Mutations in a minibinder against a RelE/ParE family toxin

The target is a type II toxin-antitoxin system RelE/ParE family toxin from Pasteurellaceae.

Target sequence: MVVKLFWEAQAQQDREQIFHYFFEHAGLALADQVDAKFEEMAQLLQQNPQLGKKVREVSSRYRKLIVPHFPFILIYVLEKESLIILRVLHSARKLASNY

Starting binder sequence: MKEKKAEEYKKKLFSLAEKLRKKFPDYAEFFQQAREAIRNKDSEELVFVSVVIMFLLGDSDDEDMKEFKKISKKFIKVIGEIKKDAQR

This is the structural model for those sequences.
């Protein structure tokens, strides 16, 4: 059974902000590389929706995918047949109080 | 010479990353990653992690972090120029 992958508007905006920052400071090649990593993480979750850890502090439905040596995490929910990515956040910031 | 400037910037970044790893323990992983990139002579990895550090700590009032940001910008610029020259 294949889950459908969706990026919420705020997650798309998070990706754009990160892309522009890397583009401005390091150029197109690196910005593309970083953004491609987000896509790779999303595809990994699509194949393995329960790979991320539950975010128990907020709700048992939210999960976060953490990747070693990569500073960004994906916040997502898994509903019936859909995987919905809500945010792209950096791992050292506490944005978990609100989504 | 651009290559010589890049080596000078790496020495400064290595020293600063060592200090900053201790000052900002929540970000220590990224400063260590920068040091490893320098040891491994991986300039593209160093560019990546330098931008990450600037993204995370670029607004810091810490003088060593301000200097790290300043040197990182110079390093990234020089590496970009070296890459352009190599494409000829």
């Amino acid at each position: 059974m294949v889950v459908k992958l969706f990026w919420e508007a705020q997650a798309q905006q998070d990706r754009e902000q990160i892309f522009h920052y890397f583009f401005e400071h390091a150029g197109l090649a690196l910005a593309d590389q970083v953004d491609a990593k987000f896509e790779e993480m999303a595809q990994l979750l699509q194949q393995n929706p329960q790979l991320g850890k539950k975010v128990r502090e907020v709700s048992s439905r939210y999960r976060k995918l953490i990747v070693p040596h990569f500073p960004f995490i994906l916040i997502y929910v898994l509903e019936k047949e859909s995987l919905i990515i809500l945010r792209v956040l950096h791992s050292a910031r506490k944005l978990a109080s609100n989504y | 010479m651009k290559e010589k400037k890049a080596e000078e910037y790496k020495k400064k970044l290595f020293s600063l990353a060592e200090k900053l790893r201790k000052k900002f323990p929540d970000y220590a992983e990224f400063f260590q990653q920068a040091r490893e990139a320098i040891r491994n002579k991986d300039s593209e990895e160093l560019v990546f992690v330098s931008v990450v550090i600037m993204f995370l700590l670029g607004d810091s009032d810490d003088e060593d972090m301000k200097e790290f940001k300043k040197i990182s910008k110079k390093f990234i610029k020089v590496i970009g120029e070296i890459k352009k020259d190599a494409q000829r």

All structures and binding outcomes here are computed predictions, untested by experiment.

Round 1. We mutate the binder's phenylalanine 48 to methionine. In helix 3, the ring nestles among the target's Phe22, Leu30, Val34, Phe70 and Pro71. The variant is a far poorer predicted binder, so the starting sequence remains our working design. The model can no longer place the binder reliably, which suggests that a flexible chain cannot stand in for a broad ring in this hydrophobic patch.

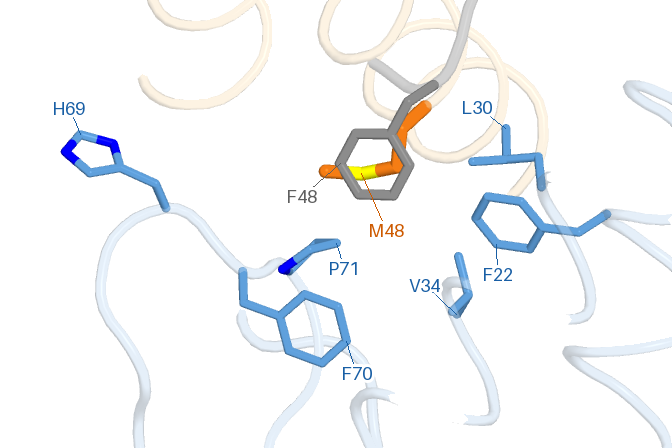
Phenylalanine 48 (gray) to methionine (orange), with target residues in blue, including Phe22, Leu30 and Phe70. Here and below, any dashes link polar atoms that lie close in one sampled model; some don't hold up in repeat predictions, and the text doesn't count them.

Round 2. Further along helix 3, we change leucine 56 to valine, where the leucine rests against target His90. This is predicted to strengthen binding, and we keep it. Valine still meets His90, while binder Phe55 loses a backbone hydrogen bond to target Tyr21. The shorter side chain may fit more comfortably, though the contacts do not explain the gain.

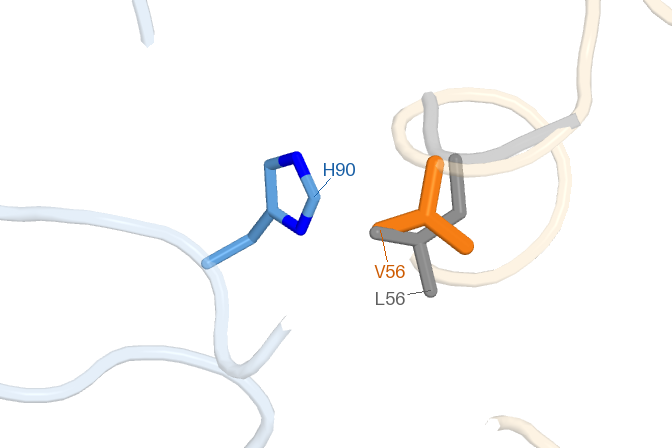
Leucine 56 to valine, beside target His90.

Round 3. Back at the ring that meets the target's patch around Phe22 and Phe70, we mutate phenylalanine 48 to serine. By the model, binding becomes far less likely, and Phe48 stays. No dependable complex emerges, probably because a small polar group leaves that greasy surface uncovered.

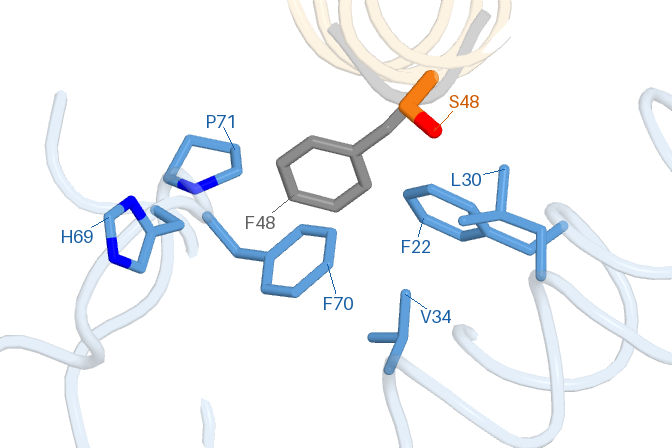
Phenylalanine 48 to serine, with target Phe22, Val34 and Phe70.

Round 4. In a binder loop, we change aspartate 26 to isoleucine. The aspartate lies against target Arg93. The mutation is predicted to weaken binding sharply, and we drop it. The binder's placement becomes uncertain. A plausible reason is the loss of a negative charge beside the positive arginine.

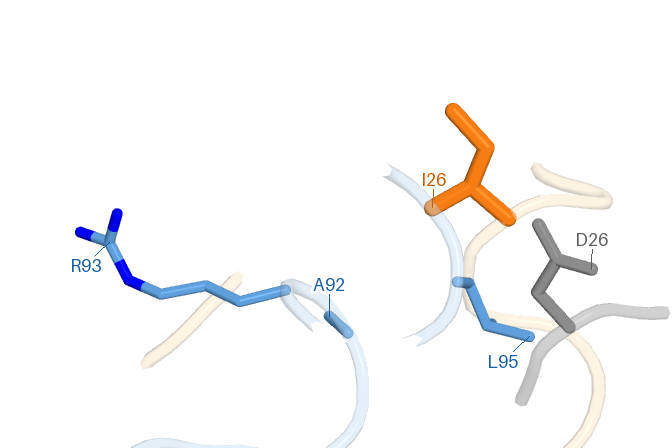
Aspartate 26 to isoleucine, near target Ala92, Arg93 and Leu95.

Round 5. Next is valine 47 to isoleucine, at a helix 3 position that only grazes target Ala26 and Leu30. Predicted binding is about the same, so we retain valine. Isoleucine brushes the same residues just as lightly, although binder Val52 picks up target Phe72. Position 47 seems too peripheral for an extra carbon to matter.

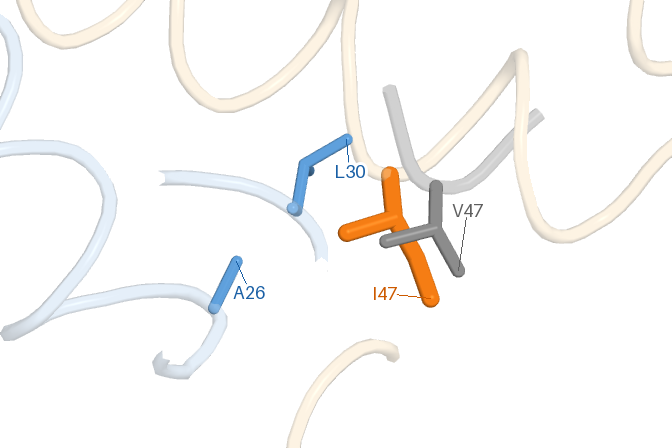
Valine 47 to isoleucine, with target Ala26 and Leu30.

Round 6. We mutate valine 52 to glutamate, where helix 3 touches target Phe22 and Pro71. The result is a much poorer predicted binder, and we set it aside. The model finds no convincing arrangement, likely because burying a charge against these nonpolar rings is costly.

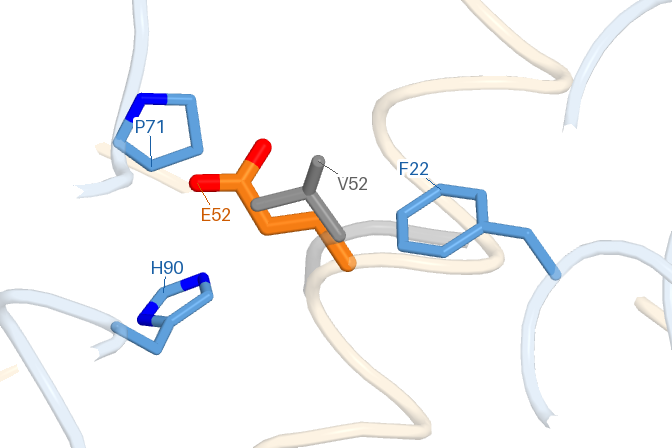
Valine 52 to glutamate, with target Phe22, Pro71 and His90.

Round 7. In helix 4, we change glutamine 87 to phenylalanine. The glutamine has no consistent contact with the target. The variant is about as likely to bind, by the model, and is not kept. The ring finds no lasting partner either, so this position probably lies outside the interface. Elsewhere, binder Val52 again gains target Phe72.

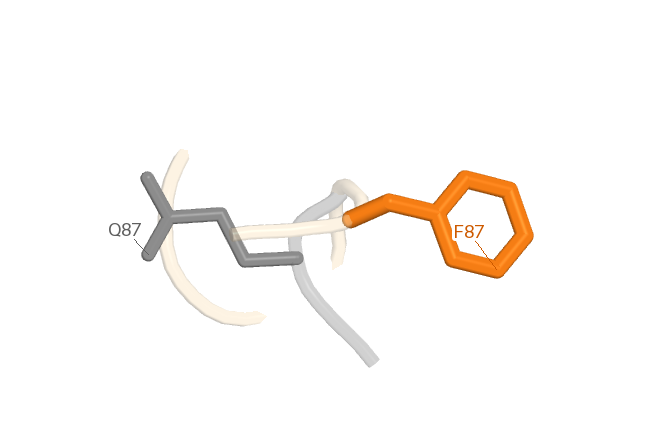
Glutamine 87 to phenylalanine, with the binders superimposed and no target residue near enough to draw.

Round 8. Also in helix 4, we mutate isoleucine 76 to serine. The isoleucine leans on target Ala26. Predicted binding weakens greatly, so Ile76 stays. With serine, the complex cannot be modelled with confidence. The hydrophobic side chain may seal this part of the interface, or support the binder's own fold.

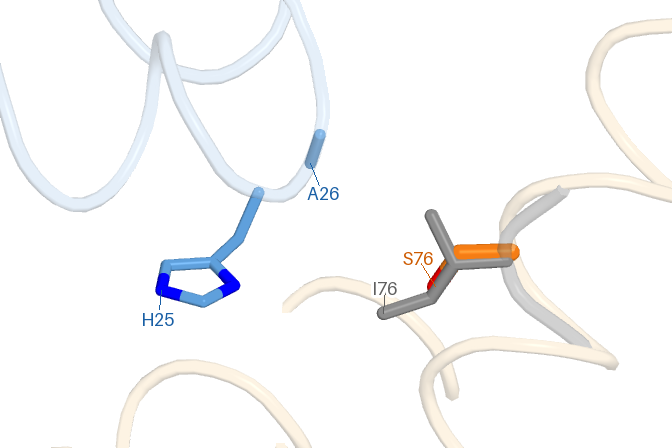
Isoleucine 76 to serine, overlaid on the earlier complex beside target His25 and Ala26.

Round 9. We return to the loop residue beside target Arg93 and change aspartate 26 to glycine. This is a poorer predicted binder, and we keep aspartate. Glycine loses Arg93 and only skims target Ala92. The penalty is milder than with isoleucine, but both results fit the idea that an acidic side chain suits this spot.

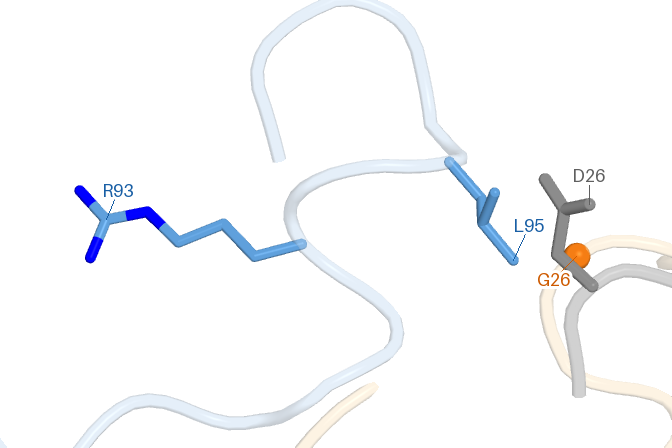
Aspartate 26 to glycine, near target Arg93 and Leu95.

Round 10. Now we take valine 51 to arginine. This helix 3 valine sits against Tyr21, Phe22 and His25 on a target helix. The model makes binding much less likely, and the working design stands. No trustworthy placement remains, presumably because a long, charged side chain cannot fit among those rings.

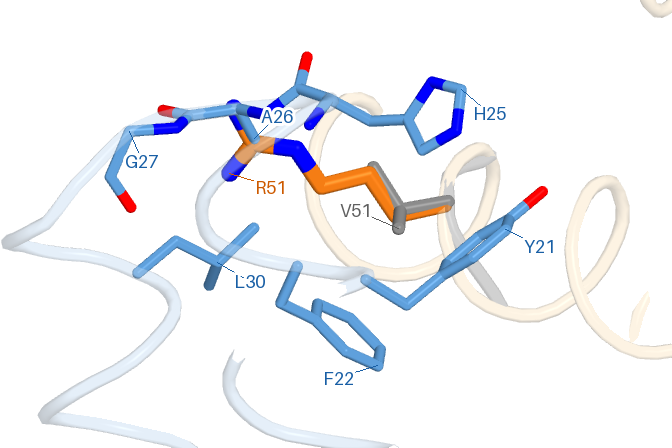
Valine 51 to arginine, overlaid on the earlier complex with target Tyr21, Phe22 and His25.

Round 11. At the same site, facing target Tyr21, Phe22 and His25, we mutate valine 51 to alanine. It too is a far poorer predicted binder, and we discard it. The docking is again uncertain. Alanine probably leaves a gap where arginine would crowd, so the site appears to need a nonpolar group near valine's size.

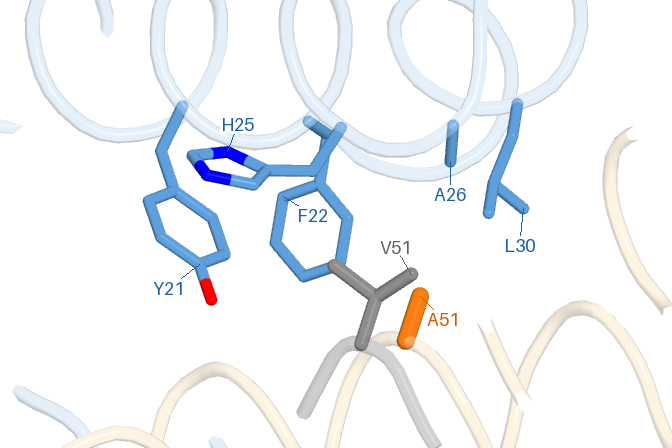
Valine 51 to alanine, with target Tyr21, Phe22 and His25.

Round 12. We change phenylalanine 48 to glycine, at the position that meets target Phe22, Leu30, Val34, Phe70 and Pro71. The mutation is predicted to weaken binding severely, and Phe48 remains. As with methionine and serine, there is no reliable complex. Together these variants suggest that the ring anchors the interface.

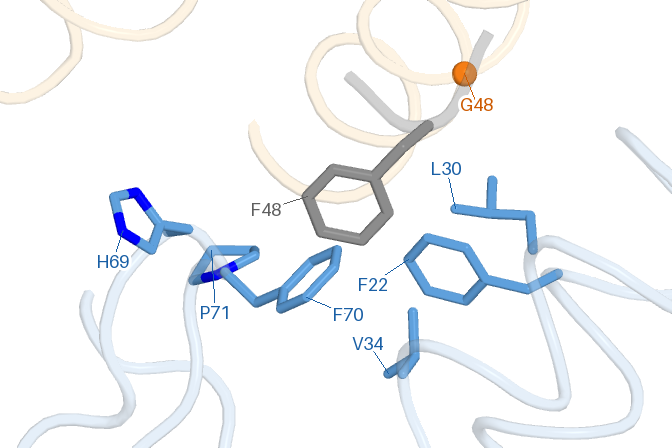
Phenylalanine 48 to glycine, with target Phe22, Leu30 and Pro71.

Round 13. In helix 2, we mutate glutamine 33 to serine. The glutamine forms a hydrogen bond with the backbone of target His69. This variant is more likely to bind, by the model, so Ser33 joins Val56 in the working design. Serine makes no persistent target contact, leaving the gain unexplained. The hydrogen bond is apparently dispensable.

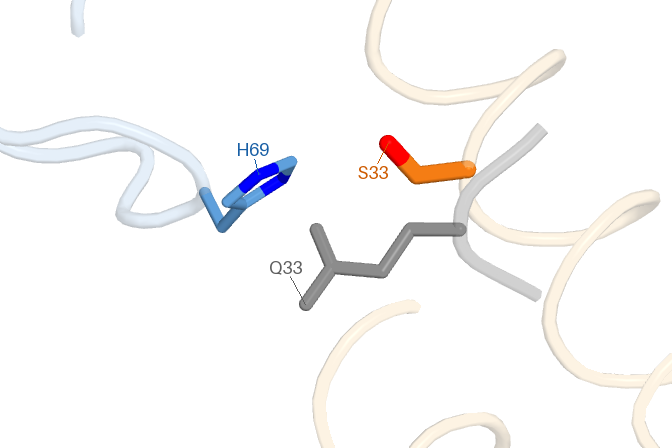
Glutamine 33 to serine, near target His69.

Round 14. We change methionine 54 to leucine in helix 3. The methionine touches target Tyr21 and His25, and its backbone hydrogen-bonds to Tyr21. Predicted binding weakens, and we stay with methionine. Leucine keeps both interactions with Tyr21 but loses His25, and a new hydrogen bond between binder Glu29 and target Ser91 does not compensate. Methionine's longer reach probably matters here.

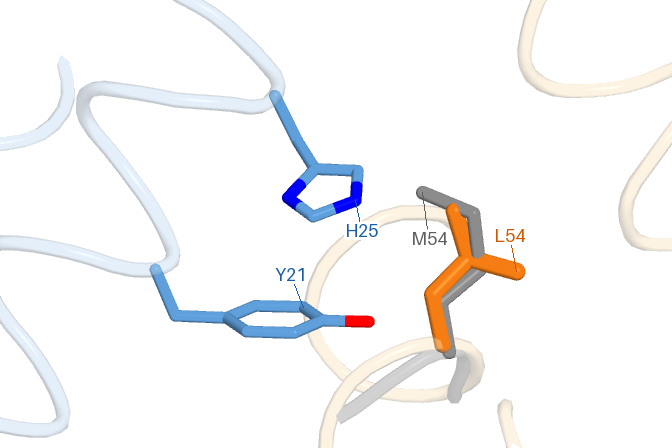
Methionine 54 to leucine, with target Tyr21 and His25.

Round 15. Back in helix 2, we mutate phenylalanine 30 to aspartate. The ring lies against the target loop residues Pro71 and Ala92. This is a far better predicted binder, and we carry it forward. Aspartate hydrogen-bonds to target His90, binder Tyr27 now touches that histidine too, and binder Val52 reaches target Phe72. A small polar partner for His90 may let the surrounding surfaces settle together better than the ring does.

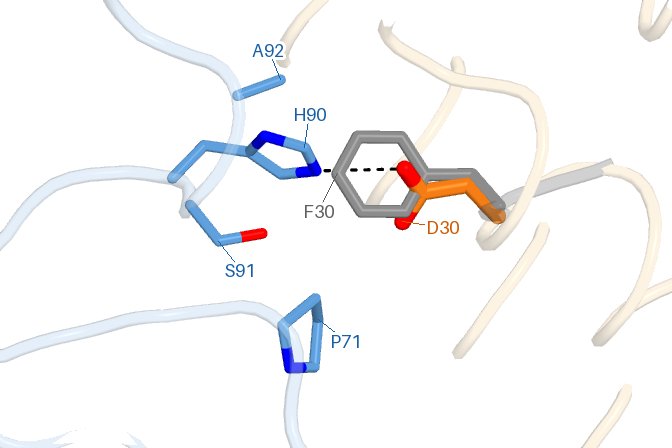
Phenylalanine 30 to aspartate, with target Pro71, His90 and Ala92.

Round 16. We take phenylalanine 55 to tyrosine, where helix 3 meets target Gln17, Ile18, Tyr21 and Phe72. Predicted binding is essentially unchanged, so phenylalanine stays. Tyrosine loses Gln17 but holds the other contacts, suggesting that the shared ring does the work and the hydroxyl adds little.

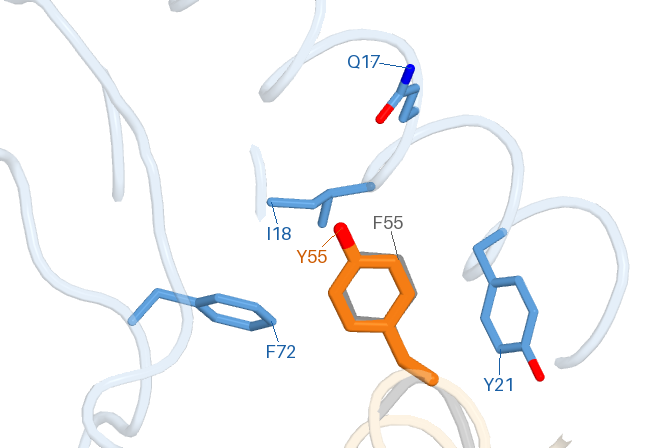
Phenylalanine 55 to tyrosine, with target Gln17, Ile18, Tyr21 and Phe72.

Round 17. In helix 4, we mutate lysine 73 to isoleucine. The lysine makes only glancing contact with target His25. By the model, the variant is far less likely to bind, and we keep lysine. Isoleucine touches His25 just as faintly, but the binder shifts on the target. The local contacts do not explain so large a loss.

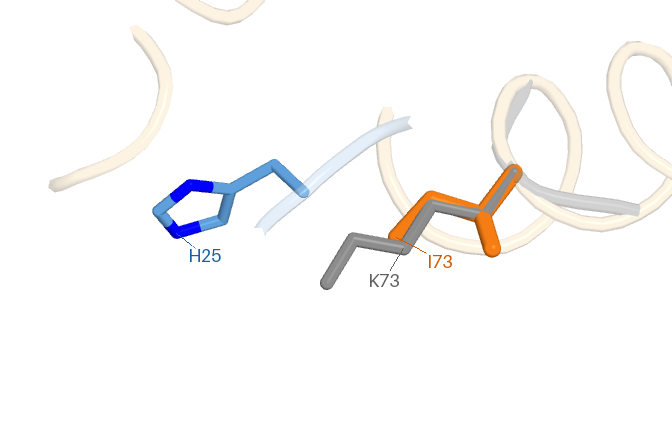
Lysine 73 to isoleucine, with the binders superimposed near target His25.

The best design combines leucine 56 to valine, glutamine 33 to serine and phenylalanine 30 to aspartate. It is a far better predicted binder than the start, with a confidently modelled interface.

Final sequence: MKEKKAEEYKKKLFSLAEKLRKKFPDYAEDFQSAREAIRNKDSEELVFVSVVIMFVLGDSDDEDMKEFKKISKKFIKVIGEIKKDAQR

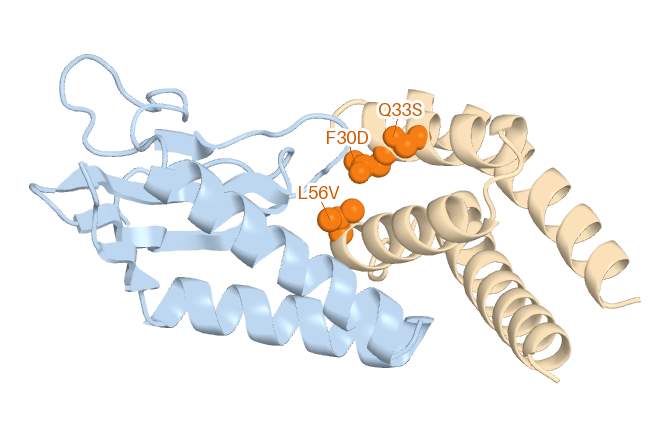
The final complex, with the target pale blue, the binder pale orange and the mutated side chains as orange spheres.

So what does this target want? The predictions favor a hydrophobic face on binder helix 3. Phe48 fills the patch around target Phe22 and Phe70, with compact valines alongside at 51 and 52. Met54 spans target Tyr21 and His25, and either phenylalanine or tyrosine at 55 covers target Ile18, Tyr21 and Phe72. From helix 4, Ile76 adds a nonpolar contact with target Ala26.

Around target His90, the predictions favor a hydrogen bond from binder Asp30, flanked by Tyr27 and Val56. They also prefer aspartate at binder position 26, serine over glutamine at 33, and lysine over isoleucine at 73. They argue against giving up the ring at 48, shrinking 51, placing charge at 51 or 52, shortening 54, or making 76 small and polar.